# Substitutions in a nanobody against a bacterial XRE family transcriptional regulator

The target was an XRE family transcriptional regulator from bacteria, possibly a single domain of the protein.

Target sequence: MFGDYFKELRKSKDVTQKQIADAIGKSTMLISGIETGKNGPFTEADLESVSEVLSLSEVEKKQLFIEAAKAKGTLPIHLLDYVIKHDEVFCLLEILAQRKLEGTSLTEIVRYAKEIE

Starting nanobody, numbered sequentially along the chain: DVQLVESGGGLVQPGGSLRLSCAYSGSFSKNYAIDWYRQAPGKERELVAGIAYDENSPADSTNYADSVKGRFTISRDSAKNTVYLQMNSLKPEDTAVYYCNAFFVSAVVAYEYWGQGTQVTVSS

In silico complex, binder last:
């Protein structure tokens, strides 16, 4: 659940709901609703400001955007833009899904992709 | 951060045995691979043996280079955070620096860590 993930992340950085609310120009009630699951996750525009207030590392910020996108049933916008521009990526995803690759098989594919060139 | 420390290398006669250890510290993800590589002078680094953990599998997955099958055995002791490479029937061709490698994915980030290496010398 995005709300539980975000609450733990925020608390780990010693940042209050009010500090988040102030940074994105929203109410603390909205932030509380996001953390309890009453509201959907932040928009990516708001997530940029949230990431700054939380002083997130690059890795933490990537994770935050991924968790928000997953909760919406989609990908971060920059990944969607990449995927839709490349037929080869659709083909790859179809093959991976049909073969039901998971776990270490997927990790090996990631290693291969990282090592090309 | 993950740190890998190899040990157990040394000088051994042909036909002898050595046991290498790779002690690791830090947090791994739910799925990871720990591999042994080796590099002989003037040669490229090559995979020797690997062991992969997947939290959804009942047993570790292992693999070996053809040149070491039947002679080397990789194993994992999770209680000691250590991966072992048992090397039997050693040949002069096994002389190399042996490196431990860890690889895993978390979110969209791939992590790879190398140890400093341990020298194995098989003198004829």
């Amino acid at each position: 659940m995005f709300g539980d993930y975000f609450k733990e992340l925020r608390k780990s950085k010693d940042v209050t709901q009010k500090q988040i609310a102030d940074a994105i120009g929203k109410s603390t009630m909205l932030i509380s609703g996001i953390e309890t699951g009453k509201n959907g996750p932040f928009t990516e525009a708001d997530l940029e400001s949230v990431s700054e207030v939380l002083s997130l590392s690059e890795v933490e910020k990537k994770q935050l955007f991924i968790e928000a996108a997953k909760a919406k049933g989609t990908l971060p916008i920059h990944l969607l833009d990449y995927v839709i521009k490349h037929d080869e990526v659709f083909c790859l995803l179809e093959i991976l899904a049909q073969r039901k690759l998971e776990g270490t098989s997927l990790t090996e594919i990631v290693r291969y992709a990282k090592e090309i060139e | 951060d993950v740190q890998l420390v190899e040990s157990g290398g040394g000088l051994v006669q042909p036909g002898g045995s050595l046991r290498l250890s790779c002690a690791y510290s830090g947090s791994f993800s739910k799925n990871y691979a720990i591999d042994w590589y080796r590099q002989a002078p003037g040669k490229e680094r090559e995979l020797v043996a690997g062991i992969a953990y997947d939290e959804n599998s009942p047993a570790d997955s292992t693999n070996y280079a053809d040149s070491v099958k039947g002679r080397f055995t990789i194993s994992r002791d999770s209680a000691k955070n250590t991966v072992y490479l048992q090397m039997n029937s050693l040949k002069p061709e096994d002389t190399a620096v042996y490196y431990c490698n860890a690889f895993f994915v978390s979110a969209v980030v791939a992590y790879e860590y190398w140890g400093q290496g341990t020298q194995v010398t098989v003198s004829s």

All structures and binding outcomes described here were computational predictions, and none was measured experimentally.

## The CDR loops along the target surface

The first mutant combined A107R and Y111R in CDR3, with a strongly unfavorable predicted effect on binding relative to the starting design, the initial running best. The binder's Ala107 had packed against the target's Gln63, while its Tyr111 only grazed the target's Val59. The mutant could not be placed reliably, so its contacts were unknown. Two long, positive side chains may have been hard to accommodate near a surface that already carried several basic residues.

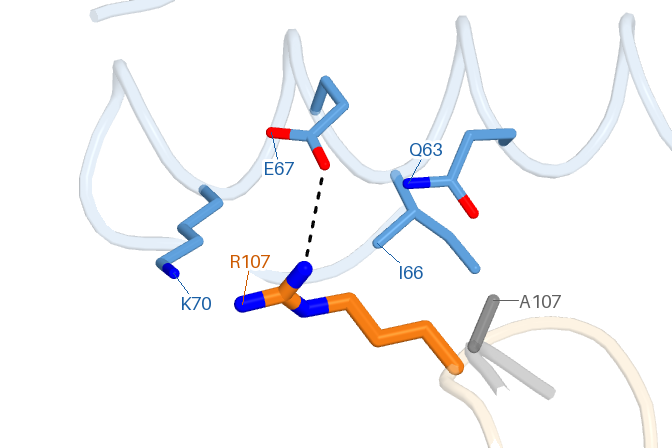
A107R is shown near the target's Gln63, Ile66, Glu67 and Lys70, with the old side chain in gray, the new one in orange and target residues in blue. Here and below, any dashes link polar atoms that lie close in one sampled model; a bond that most other predictions lack is treated as absent in the text.

With N31L in CDR1 and F103Y in CDR3, the predicted interface was far worse than that of the running best. The binder's Asn31 had rested on Gly103 in a target loop, and its Phe103 on the target's helical Thr107, Arg111 and Lys114. No dependable pose emerged. Either the loss of a polar amide or the addition of a hydroxyl to a closely packed ring could have been responsible.

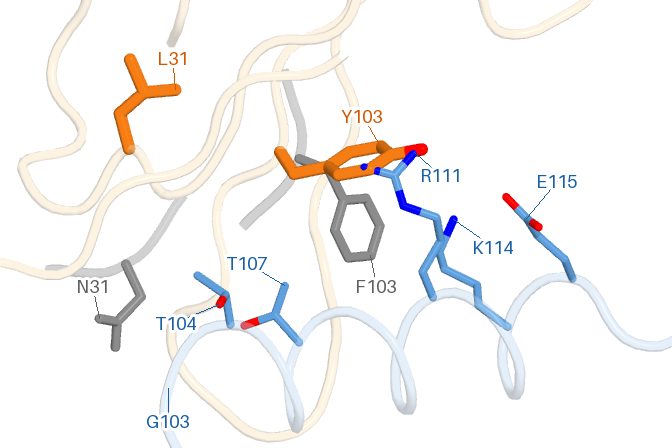
F103Y and N31L are overlaid on the earlier design's pose, near the target's Gly103, Thr107, Arg111 and Lys114.

F103N with V108Q was expected to make the nanobody a much looser binder. Both substitutions put amides where hydrophobic side chains had met the target: Phe103 against the target's Thr107, Arg111 and Lys114, and Val108 against its Ile66. The binding mode became uncertain, plausibly because two nonpolar contacts were weakened at once.

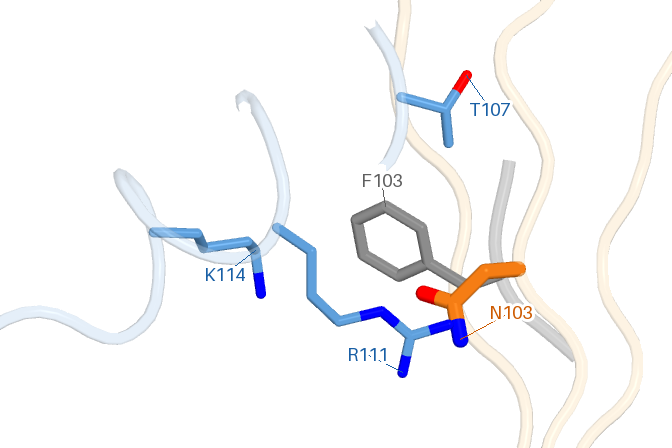
F103N is overlaid on the earlier design's pose, beside the target's Thr107, Arg111 and Lys114.

A52Q in CDR2 and V108W in CDR3 together had little effect on predicted binding. The binder's Gln52 packed against the target's Thr104, which Ala52 had hardly reached. Its Trp108 kept the contact with the target's Ile66 and extended to Lys70 and Leu75. Both sites apparently had room for larger side chains, but the contacts did not explain why the extra packing brought no gain. The starting design remained the running best.

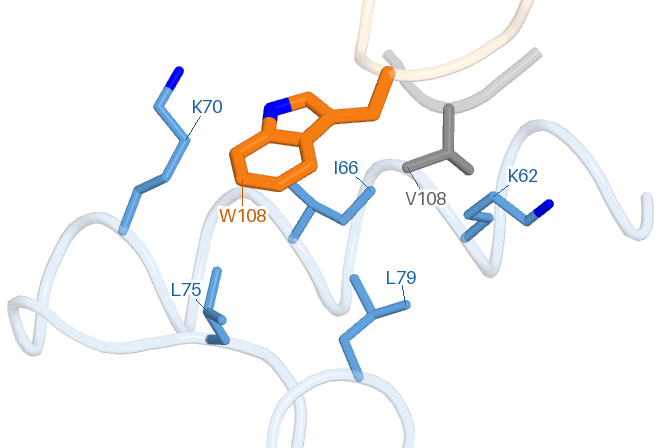
V108W is shown among the target's Lys62, Ile66, Lys70, Leu75 and Leu79.

## CDR3 and the target helix from Thr107 to Lys114

Under F103G and A110Y, predicted binding was impaired. The binder's Phe103 and Ala110 had both contacted the target's Lys114, and this mutant removed the ring from one position while adding a ring at the other. Its placement was uncertain, so there was no evidence that the tyrosine could substitute for the lost phenylalanine.

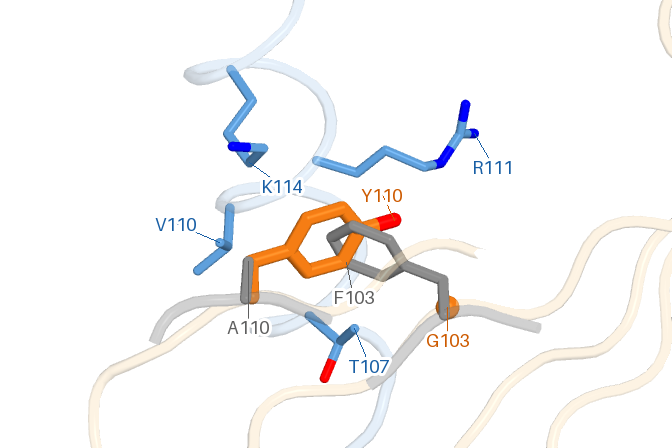
A110Y and F103G are shown with the target's Thr107, Val110, Arg111 and Lys114.

The binder bearing F103N and F104Y was predicted to underperform the running best by a wide margin. Its Phe104 had made only marginal contact with the target's Thr107, whereas Phe103 had been well engaged. No reliable complex was obtained. Loss of the Phe103 ring, which could lie against the aliphatic stems of arginine and lysine, seemed the likelier cause, although it was not tested alone.

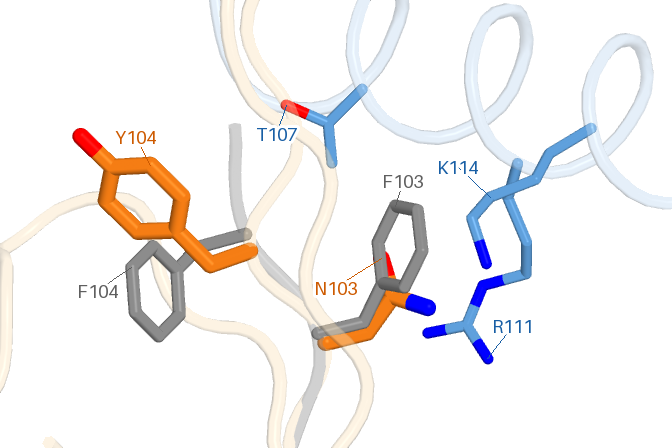
F103N and F104Y are overlaid on the earlier design's pose, near the target's Thr107, Arg111 and Lys114.

The pair F104I and V105K was highly unfavorable for modelled binding. The binder's Phe104 had sat at the fringe of the target's Thr107, and its Val105 had packed against the target's Val110. The mutant had no well-defined pose. Lysine would have brought a charge into a valine-to-valine contact, and isoleucine might also have changed the loop's shape.

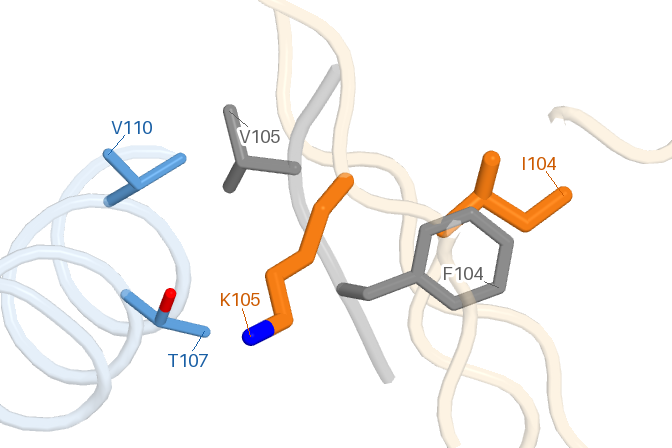
V105K and F104I are shown near the target's Thr107 and Val110.

For N31F with A110G, the computed interface was much poorer than that of the running best. The contacts of the binder's Asn31 with the target's Gly103, and of its Ala110 with the target's Lys114, gave way to an uncertain placement. Phenylalanine may have been too bulky against the target loop, while glycine removed a packing methyl group and could have loosened CDR3.

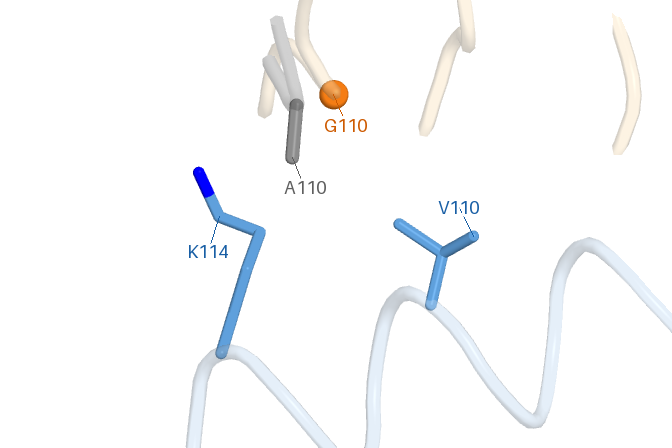
A110G is shown beside the target's Val110 and Lys114.

Y32I in CDR1 with F103L was predicted to give a far looser binder. The binder's Tyr32 had only brushed the target's Thr104, and the mutant could not be positioned with confidence. Leucine kept position 103 hydrophobic but lacked a flat aromatic face, which suggested that shape might matter against the target's Thr107, Arg111 and Lys114. A contribution from Y32I could not be excluded.

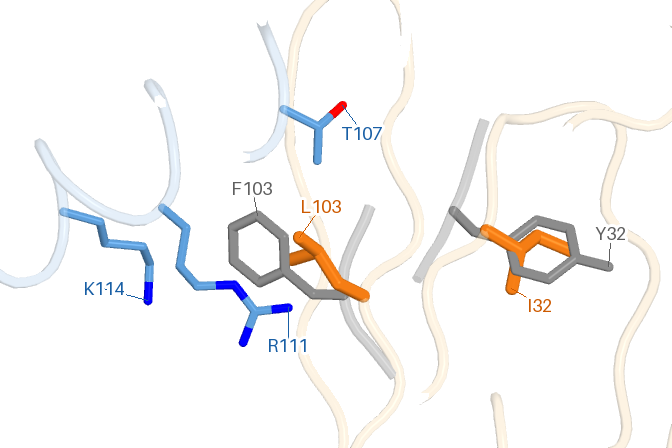
F103L and Y32I are overlaid on the earlier design's pose, near the target's Thr107, Arg111 and Lys114.

A107L and A110D sharply weakened predicted binding. The two binder alanines had packed against the target's Gln63 and Lys114, respectively. Aspartate might in principle have paired with that lysine, but no trustworthy pose supported such an interaction. One or both sites may have been too tight for a larger side chain.

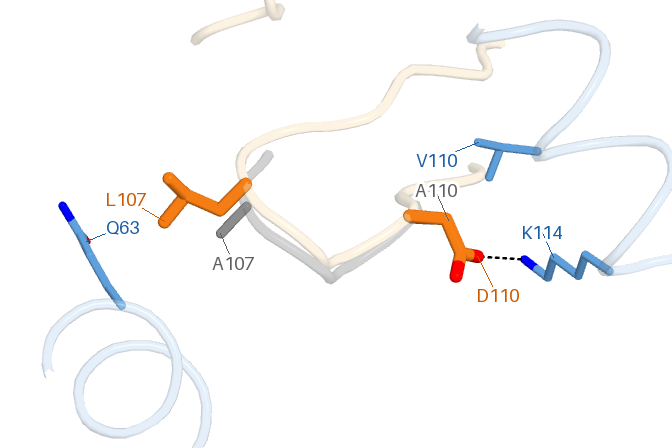
A110D and A107L are shown with the target's Gln63, Val110 and Lys114.

## Binder positions around the target's Arg111

With Y53Q in CDR2 and E112F in CDR3, modelled binding was severely impaired. The binder's Tyr53 had scarcely contacted the target's Thr104. Its Glu112 had formed a salt bridge with the target's Arg111, while also lying close to the like-charged Glu115. The mutant's pose was unresolved, and a large hydrophobic ring may have been poorly suited to these charged surroundings.

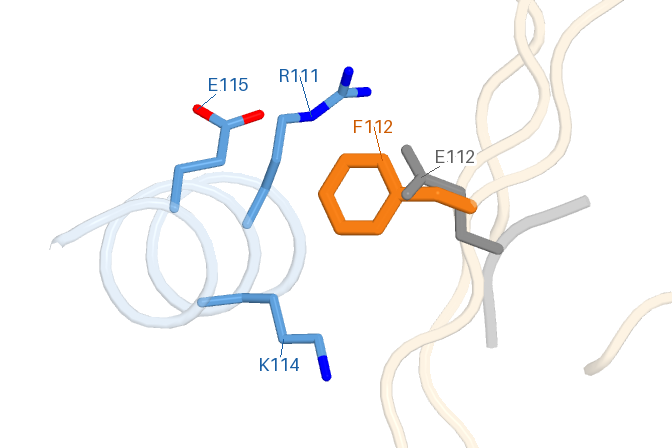
E112F is shown beside the target's Arg111, Lys114 and Glu115.

The nanobody carrying A33G in CDR1 and A110V fell far below the running best in the predictions. Its Ala33 had been just within reach of the target's Arg111, and its Ala110 had lain against the target's Lys114. No credible placement was found. Tyrosine, glycine, aspartate and valine at binder position 110 had now all appeared in poorer mutants, consistent with a close fit for alanine, though each came with a second substitution.

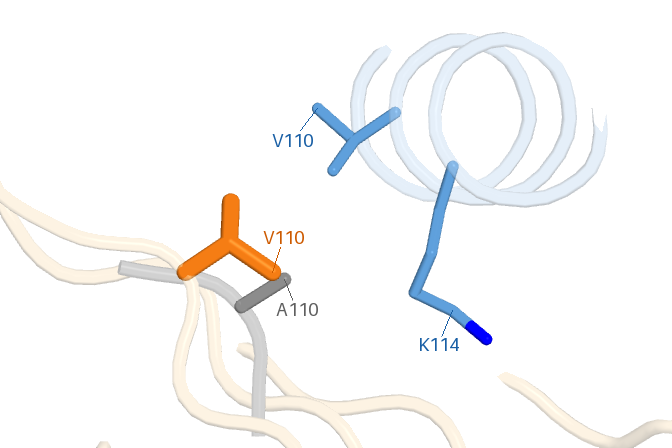
A110V is shown next to the target's Val110 and Lys114.

The computed effect of V105S with E112V was strongly unfavorable. Serine offered less nonpolar surface to the target's Val110 than the binder's Val105 had, and valine at position 112 could not pair with the target's Arg111. In effect, a hydrophobic site received a polar residue and a charged site a hydrophobic one. Either mismatch could have accounted for the poorly defined complex.

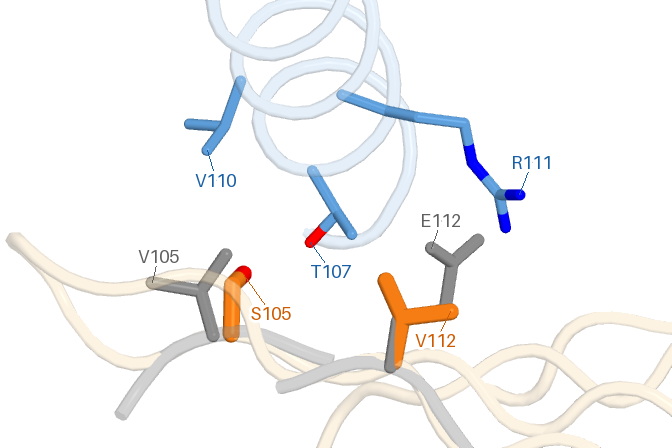
E112V and V105S are overlaid on the earlier design's pose, near the target's Thr107, Val110 and Arg111.

F103L with Y111H gave a predicted interface much worse than that of the running best, with no reliable pose. The binder's Tyr111 had made little contact with the target's Val59, so histidine had little direct packing to disturb. The result pointed again toward the binder's Phe103 and its contacts around the target's Arg111, although Tyr111 might have supported the loop indirectly.

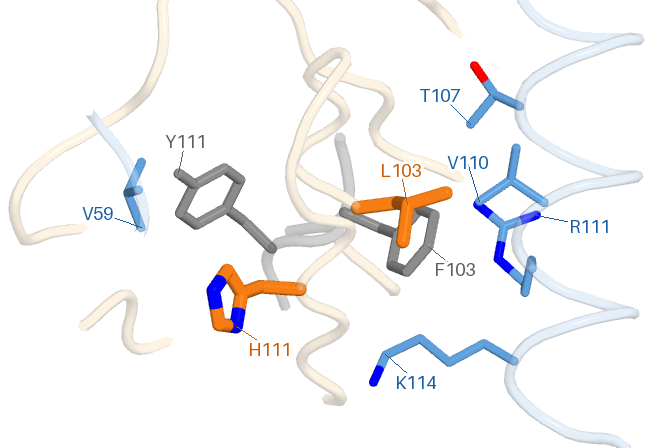
F103L and Y111H are shown with the target's Val59, Thr107, Val110, Arg111 and Lys114.

F103L with V105Y was expected to loosen binding greatly. These substitutions altered neighboring contacts on one target helix, removing the ring beside the target's Arg111 and placing a bulky one where valine had met its Val110. The mutant's position was indeterminate, and crowding or lost packing could each have contributed. The running best was still the starting design.

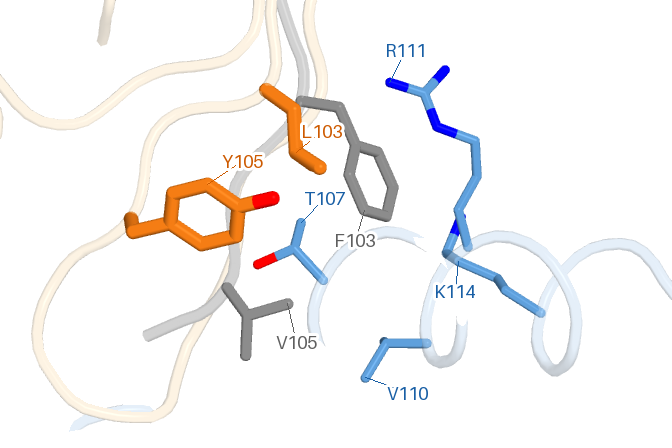
F103L and V105Y are overlaid on the earlier design's pose, near the target's Thr107, Val110, Arg111 and Lys114.

## CDR1 and CDR2 near the target's Thr104 and Glu108

A33L in CDR1 and E112D in CDR3 improved predicted binding, and this mutant became the running best. Where the binder's Ala33 had only grazed the target's Arg111, Leu33 packed against Thr104, Thr107, Glu108 and Arg111, spanning successive turns of the helix. The shorter Asp112 lost the salt bridge to the target's Arg111 and made only slight contact with its Lys114, so that bridge was evidently dispensable in this combination. Leucine filling unused space was the more plausible source of the gain, but the substitutions were not separated.

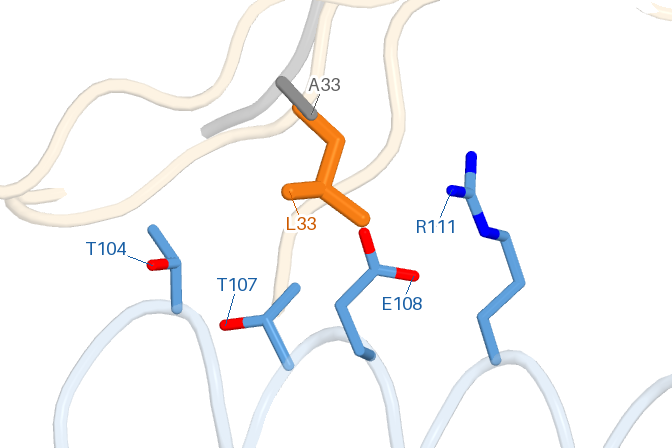
A33L is shown against the target's Thr104, Thr107, Glu108 and Arg111.

Under L33G and D54F, computed binding was greatly impaired relative to the new running best, and no convincing pose remained. Glycine removed the binder's Leu33 side chain from the target helix. In CDR2, the binder's Asp54 had hydrogen-bonded to the backbone of the target's Thr104, which a phenylalanine side chain could not do. Both losses probably mattered, and neither substitution was retained.

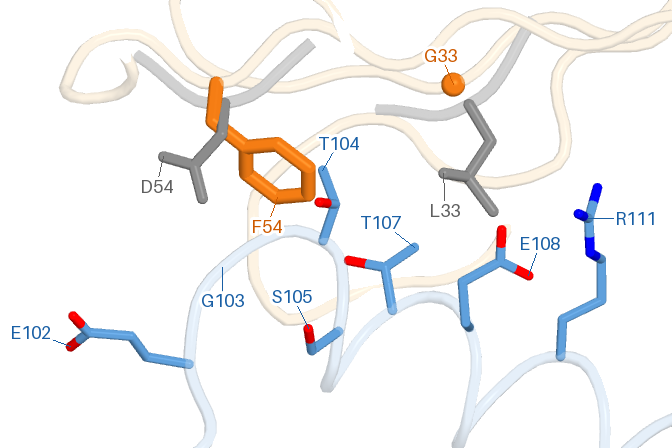
L33G and D54F are overlaid on the earlier design's pose, near the target's Gly103, Thr104, Thr107, Glu108 and Arg111.

The binder bearing A52R and Y53G, added to A33L and E112D, was predicted to outperform the running best and replaced it. Its Arg52 kept the packing that Ala52 had by then made on the target's Thr104 and added a salt bridge to Glu108, despite lying near the target's positive Arg111. The binder's Gly53, like Tyr53, hardly met Thr104.

Nearby, the binder's Asn31 gained a backbone hydrogen bond to the target's Thr107, and its Asp54 gained packing and a further hydrogen bond with the target's Thr104. The new charge pair may have helped, as may a glycine that let CDR2 settle closer, but their contributions could not be distinguished.

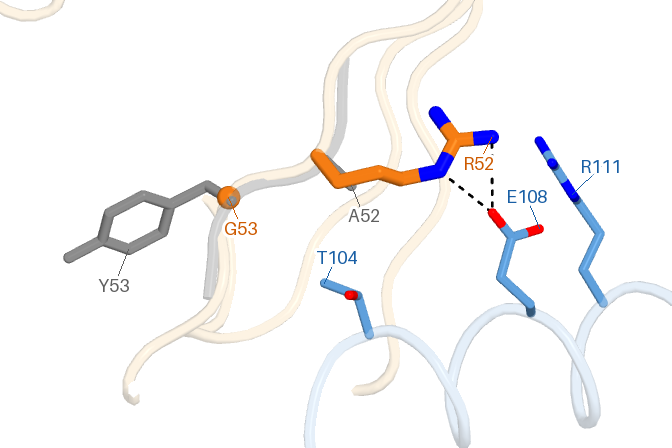
A52R and Y53G are shown with the target's Thr104, Glu108 and Arg111.

## The interface as a whole

The best design overall carried A33L, A52R, Y53G and E112D. Its predicted binding was far better than that of the starting design, and its interface was modelled with moderate confidence.

Final sequence: DVQLVESGGGLVQPGGSLRLSCAYSGSFSKNYLIDWYRQAPGKERELVAGIRGDENSPADSTNYADSVKGRFTISRDSAKNTVYLQMNSLKPEDTAVYYCNAFFVSAVVAYDYWGQGTQVTVSS

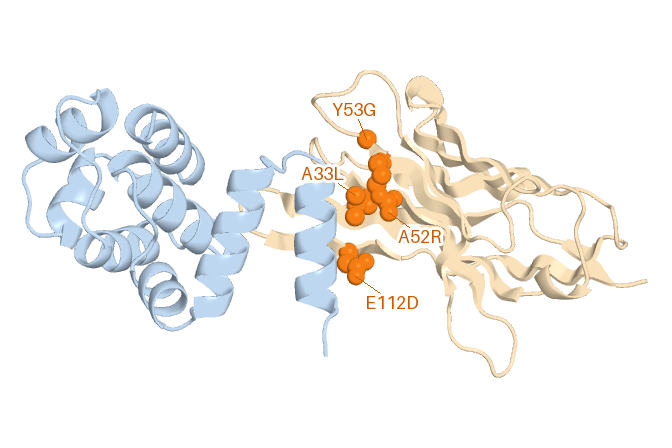
The whole final complex is shown with the target in pale blue, the binder in pale orange and the side chains that differ from the start as orange spheres.

The predictions favored a binder that covered the target helix from Thr104 to Lys114 with closely fitting hydrophobic side chains. These were leucine at binder position 33, phenylalanine at 103, valine at 105 and alanine at 110. Polar partners complemented that packing: the binder's Asp35 paired with the target's Arg111, Arg52 with Glu108, Asp54 with Thr104, and Asn31 with Thr107 through a backbone hydrogen bond. On the second target patch, formed by Val59, Lys62, Gln63 and Ile66, the binder's Ala107, Val108 and Val109 supplied compact nonpolar contacts. Tryptophan was tolerated at position 108, alongside A52Q, without a predicted gain.

The predictions argued against replacing the binder's Phe103, Val105 or Ala110, enlarging Ala107, reducing position 33 to glycine, or putting hydrophobic residues at 31, 54 or 112. Because every mutant carried two substitutions, these preferences remained inferences. Overall, the predictions favored preserving the central CDR3 packing while adding nonpolar contact and complementary charge from CDR1 and CDR2 around the target's Thr104 and Glu108.